Biochemist: The target is an HTH HARE-type domain-containing protein from Pseudomonadota.

Target sequence: MLVKGQYMTWNRQKSDLEAMMVKVLKKKKKALSLGEVVSAIQKMEPAAFSGKTPTNSLYSIVYRREKRRVENGKQPLFSIEKERNAALYSLNPKCKEIP

Starting binder sequence: MLERIHRFIRRFFRRYFRPGGLSVEQLVALFKRDSEADYRAALAQGYDPLEAYESYSLAADTAEAVLRFNEPKLPNMTAEQLAELVVTVYPEGQ

All the structures and binding effects here are predicted, not measured. What does the binder edit pair D61W+Q94W do?

Structural biologist: Predicted binding is weaker, so the starting design remains the current lead. Binder D61, on helix 3, forms salt bridges with target K67 and R68. Tryptophan lies against both but cannot pair with their charges. At the binder's tail, W94 trades a backbone hydrogen bond to target R65 for contact with target Y7 and W10. The added packing may not repay the lost polar interactions.

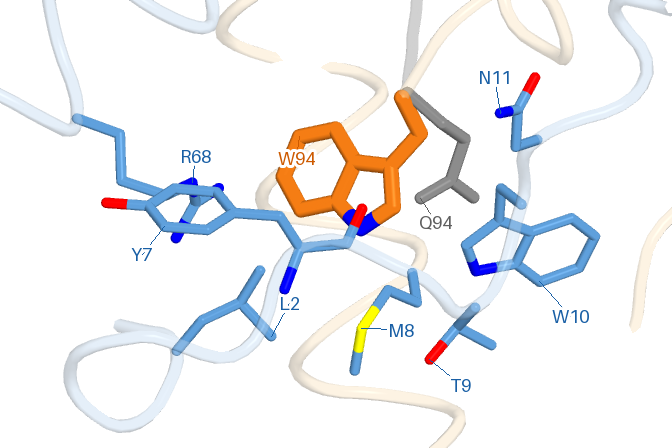
Q94W near target Y7 and W10, with the old side chain gray, the new one orange and target residues blue. In every panel, a dashed line is a polar contact in that particular model; only those that persist from model to model count as bonds in the text.

Biochemist: What about D61W+L85Y?

Structural biologist: That ranks far worse, with no reliable placement of the binder. It removes the D61 salt bridges and enlarges L85, which rests against target T53 and N56 from helix 4. Tyrosine may fit poorly there, but its effect is not isolated.

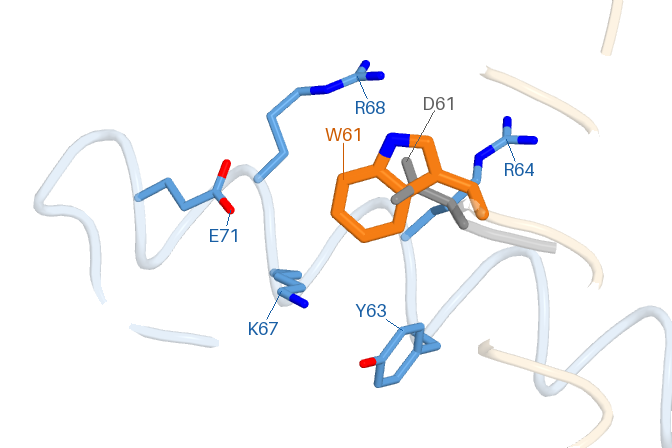
D61W beside target R64, K67, R68 and E71.

Biochemist: How does A41R+P91D fare?

Structural biologist: It is predicted to be neutral and is not kept. Neither position, on helices 2 and 4 respectively, holds a steady contact before or after. Elsewhere, binder T88 gains contact with target T53, and binder E92 with target G51 and the K52 backbone, while binder L58 leaves target R64. These changes may offset each other.

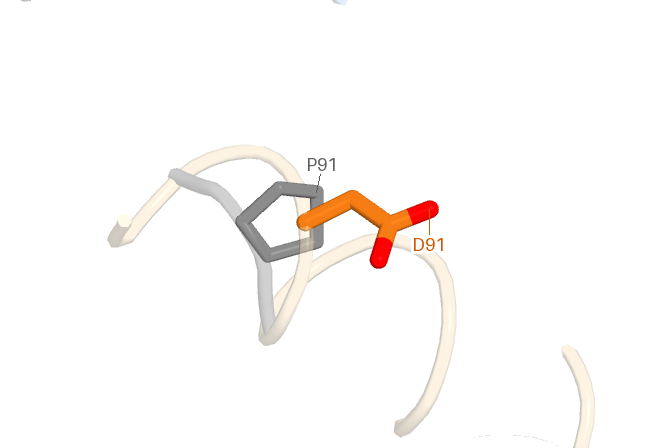
P91D, with no target residue close enough to be drawn.

Biochemist: And A65W+F69V?

Structural biologist: The modelled interaction gets much weaker, and the pose is uncertain. In the current lead, A65 nestles against target Y59, S60 and Y63, while F69, a turn further along helix 3, covers target T55, N56 and Y59. Tryptophan could crowd the first patch and valine underfill the second.

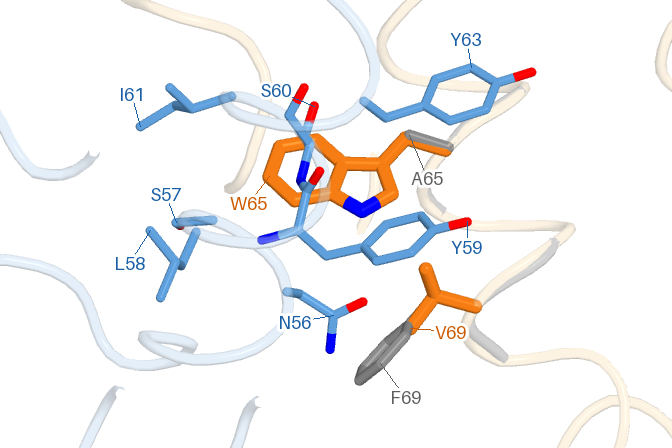
A65W+F69V laid onto the earlier pose, near target N56, Y59, S60 and Y63.

Biochemist: What happens with R68K+E92Q?

Structural biologist: It ranks about the same, so the current lead stays. Binder K68 preserves arginine's hydrogen bond and packing with target Y63, as another long, positive side chain might. On helix 4, Q92 loses glutamate's hydrogen bond and packing with target S57, apparently at little cost in this pair.

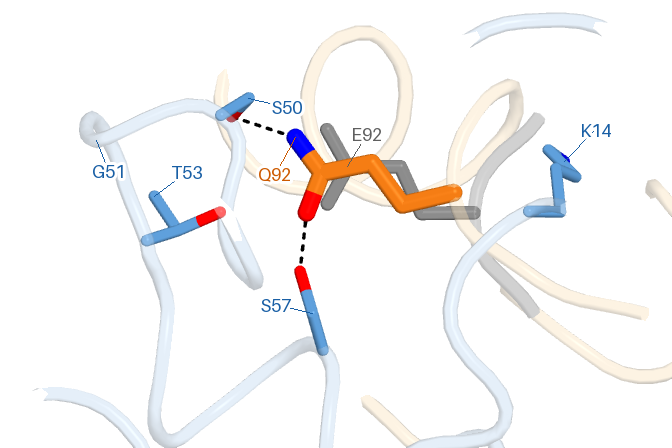
E92Q near target G51, T53 and S57.

Biochemist: What does E92K do on its own?

Structural biologist: It is expected to hurt. Lysine also loses the contact with target S57. Since the pair containing glutamine tolerates that loss, I suspect the positive charge, which may be unwelcome near the target loop carrying K52.

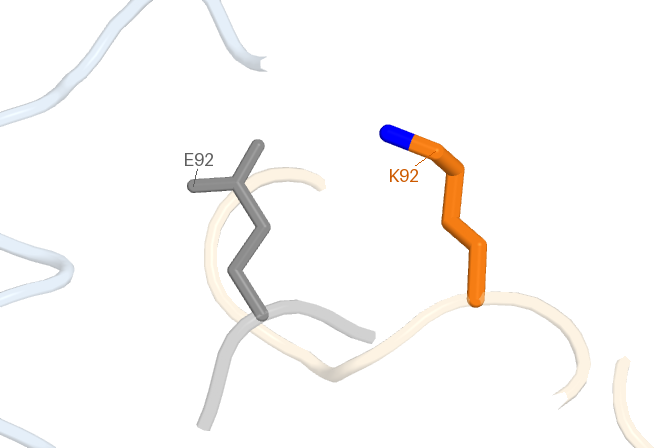
E92K, with no target residue near enough to be shown.

Biochemist: How about S57W+L85M?

Structural biologist: Predicted binding is weaker. Binder S57, on helix 3, only grazes target R68, whereas tryptophan lies against it, and M85 keeps leucine's partners, target T53 and N56. The binder shifts, however. Its V89 gains contacts, but its D61 loses packing with target R64, its A65 leaves target Y59, and its E92 loses the hydrogen bond to target S57. The new arrangement seems a poor exchange.

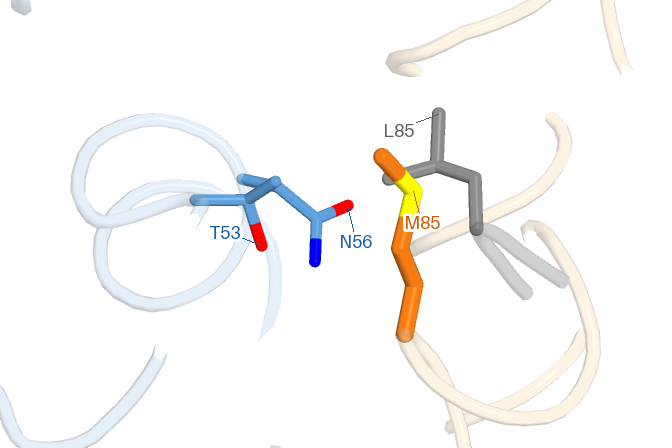
L85M beside target T53 and N56.

Biochemist: What is the effect of V89S?

Structural biologist: It is predicted to be strongly deleterious, leaving no dependable pose. Binder V89, on helix 4, sits against target N56. Serine is smaller and polar, so it probably removes packing that supports the interface, the binder's own fold, or both.

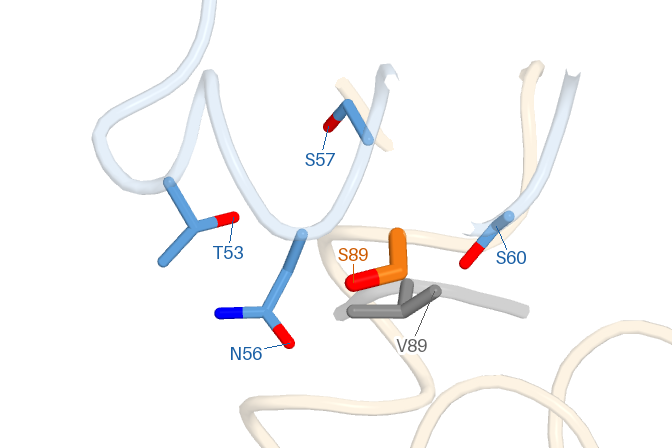
V89S near target T53, N56, S57 and S60.

Biochemist: And the step with A65H+V66T?

Structural biologist: It ranks far worse, and the binder cannot be placed with confidence. Histidine adds bulk and polarity where A65 meets the target helix. Its binder neighbour V66 only brushes target N56, though threonine there could disturb helix 3. Either edit could contribute.

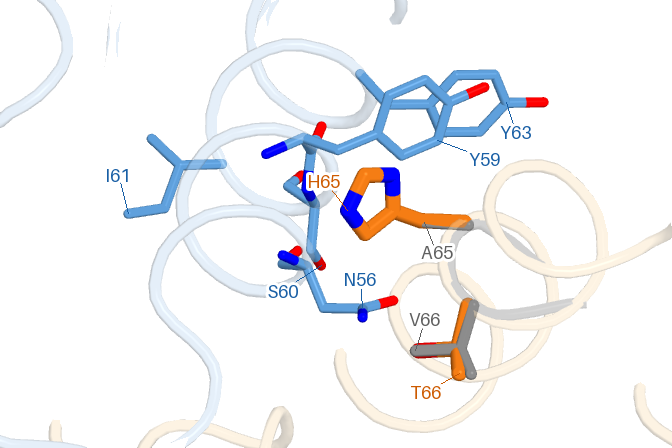
A65H+V66T laid onto the earlier pose, near target N56, Y59, S60 and Y63.

Biochemist: What about A65Y alone?

Structural biologist: Predicted binding is much weaker, again without a trustworthy pose. This time position 65 alone is responsible. The likely reason is that alanine's methyl group fits against target Y59, S60 and Y63 with no room for a ring.

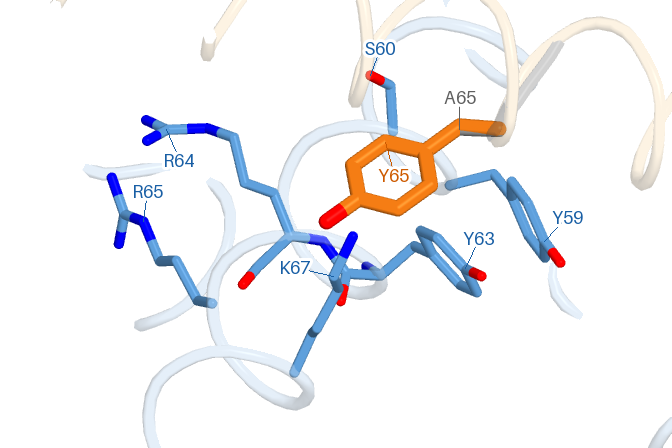
A65Y laid onto the earlier pose, near target Y59, S60 and Y63.

Biochemist: How does F69Y+G93K compare?

Structural biologist: It ranks worse. Binder Y69 retains the contacts with target T55, N56 and Y59. At the end of helix 4, G93 skims target S60, I61 and R64, but lysine finds no steady partner, and binder E92 loses its hydrogen bond to target S57. A positive charge near target R64 may be unfavorable, though the tyrosine hydroxyl could matter too.

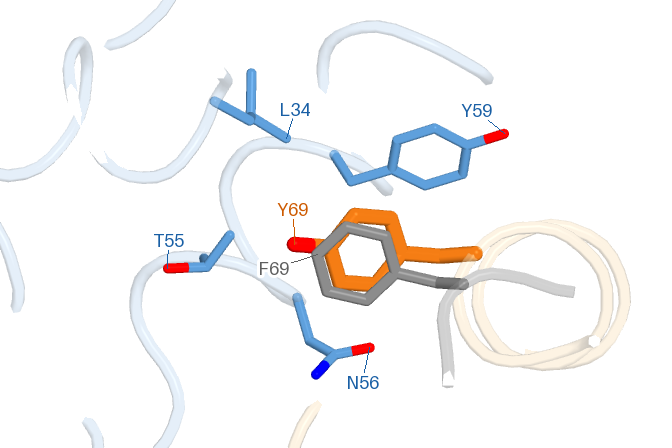
F69Y beside target L34, T55, N56 and Y59.

Biochemist: What does G93V do?

Structural biologist: Predicted binding is stronger, and this becomes the current lead. Where glycine hardly reaches the target, valine rests against target S60 and R64. A compact nonpolar side chain plausibly fills empty space at the end of the helix without adding charge.

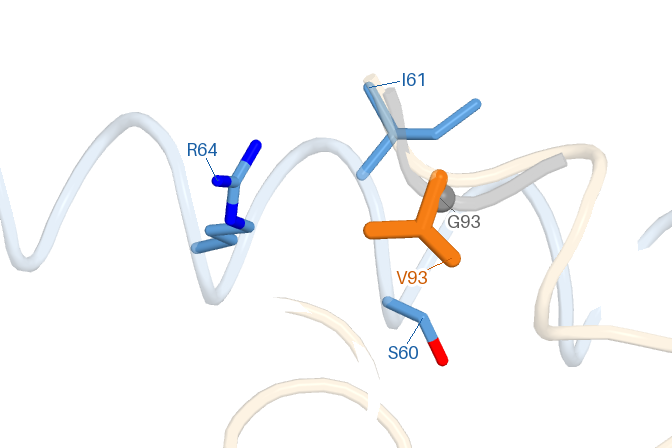
G93V beside target S60, I61 and R64.

Biochemist: And R68K+P91D on that background?

Structural biologist: The pair is predicted to be beneficial, and both edits join G93V in the current lead. Binder K68 keeps the hydrogen bond and packing with target Y63, and position 91 still has no steady contact. The differences lie elsewhere. Binder S57 gains a hydrogen bond to target R64. Binder E92 gains packing with target G51 and a hydrogen bond to the K52 backbone, giving up a hydrogen bond to target S50 and packing with target S57. Binder V93 leaves target S60.

The same E92 gains appear with A41R+P91D, so D91 may encourage them. But each edit also occurs in a neutral pair, and neither can take the credit alone.

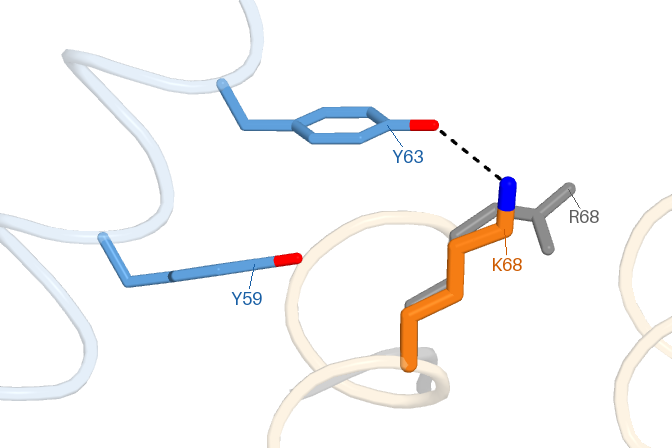
R68K beside target Y59 and Y63.

Biochemist: What happens with E92R?

Structural biologist: The modelled interaction gets weaker. In the current lead, E92 touches target G51 and hydrogen bonds to the backbone of target K52 and T53 and the side chains of target T53 and S57. Arginine replaces all this with a hydrogen bond to the backbone of target A48. Backbone NH groups and hydroxyls can donate to a carboxylate, which may explain why neither arginine nor lysine substitutes well.

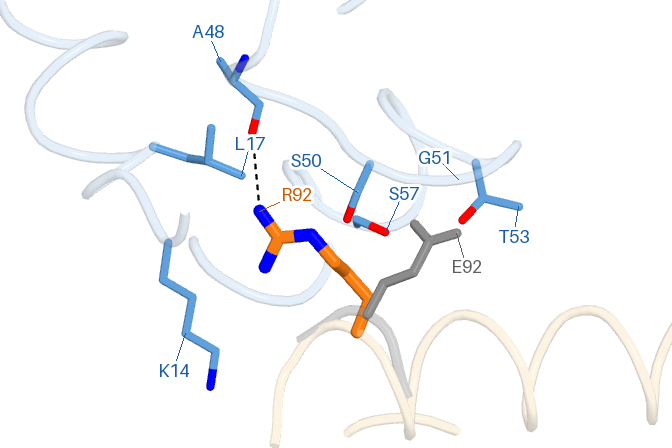
E92R near target A48, G51, T53 and S57.

Biochemist: How about L50E+V93S?

Structural biologist: That is expected to hurt a great deal. Binder V93 now lies against target S57 and I61, whereas serine makes only glancing contact with target S60 and I61. The hydrogen bond from binder S57 to target R64 also disappears. Position 50, on helix 3, has no steady target contact either way, but a charge there could affect the fold, so lost valine packing may be only part of the cause.

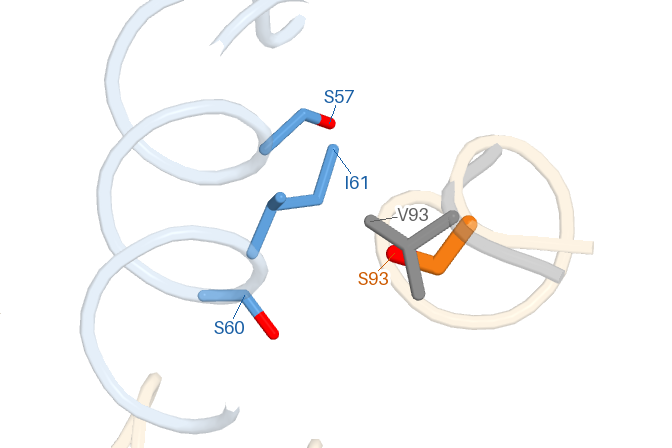
V93S beside target S57, S60 and I61.

Biochemist: What does S57D do in the binder?

Structural biologist: Predicted binding is essentially unchanged, and serine stays. Aspartate replaces the hydrogen bond to target R64 with salt bridges to target R64 and R68. The charges are complementary, and the contacts do not explain the lack of gain.

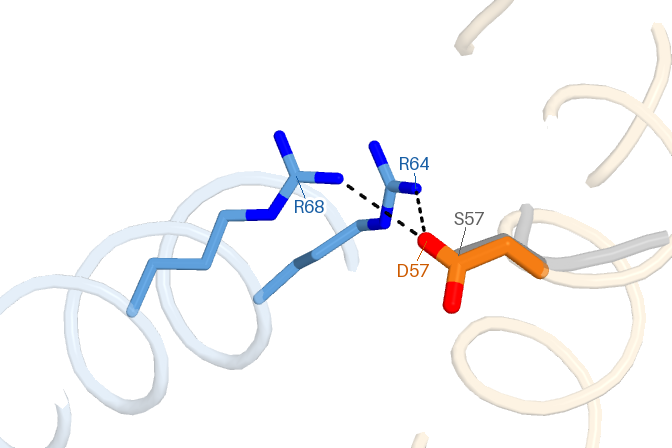
Binder S57D beside target R64 and R68.

Biochemist: And F69L?

Structural biologist: It is predicted to be neutral and is not carried forward. Leucine covers target T55, N56 and Y59 as phenylalanine does, suggesting that nonpolar bulk serves here without an aromatic ring.

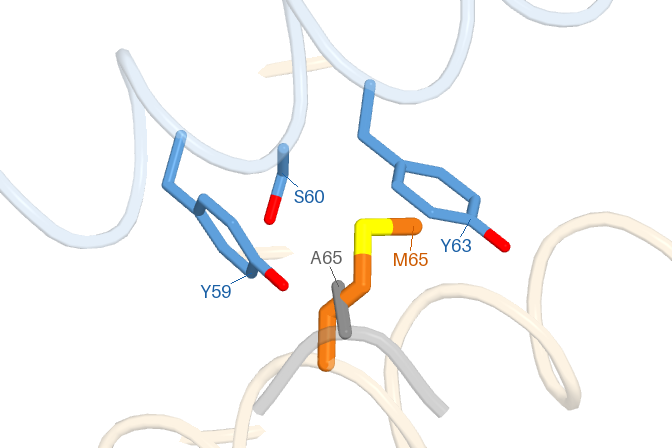
A65M beside target Y59, S60 and Y63.

Biochemist: That skips a step, since L58F+A65M comes between S57D and F69L. How does that pair fare?

Structural biologist: It ranks far worse, with no reliable pose. On helix 3, binder L58 rests against target R64, and A65 against target Y59, S60 and Y63. Even flexible methionine may be too large at 65, in keeping with the other replacements there, although L58F could contribute. The current lead is therefore the same one against which F69L ranks about equal.

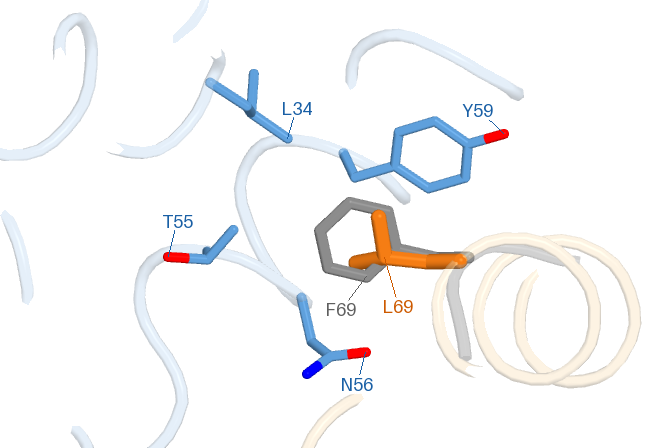
F69L beside target L34, T55, N56 and Y59.

Biochemist: Which design is best overall?

Structural biologist: The one carrying R68K+P91D+G93V. It ranks far better than the start, and its interface is predicted with confidence.

Its sequence is: MLERIHRFIRRFFRRYFRPGGLSVEQLVALFKRDSEADYRAALAQGYDPLEAYESYSLAADTAEAVLKFNEPKLPNMTAEQLAELVVTVYDEVQ

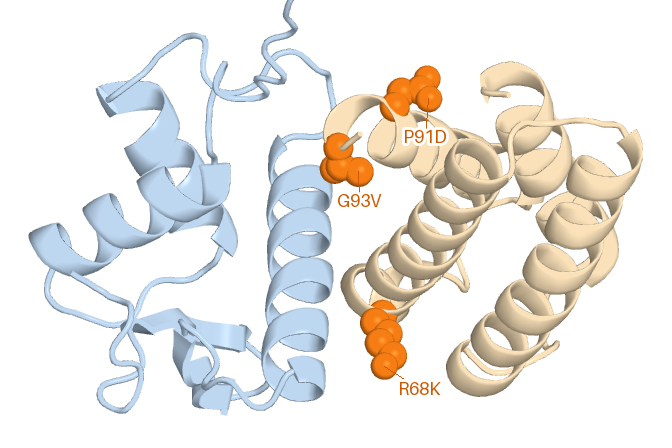
The final complex, with the target pale blue, the binder pale orange and the side chains that differ from the start as orange spheres.

Biochemist: So what does this target want from a binder?

Structural biologist: The predictions favor an interface carried by binder helices 3 and 4. On helix 3, they favor a small alanine at 65 against target Y59, S60 and Y63, with phenylalanine or leucine at 69. Acidic D61 pairs with target R64 and K67, and E64 with target K67, while binder E64 and a long basic residue at 68 hydrogen bond to target Y63.

On helix 4, they favor nonpolar L85 and V89 against target N56, glutamate at 92 facing the target's G51 to T53 loop, and valine at 93, the only edit predicted to help on its own. K68 and D91 are favored together alongside that valine.

They argue against bulk at 65, serine at 89 and positive charge at 92. Less certainly, because the edits come in pairs, they also disfavor tryptophan at 61 and lysine or serine at 93.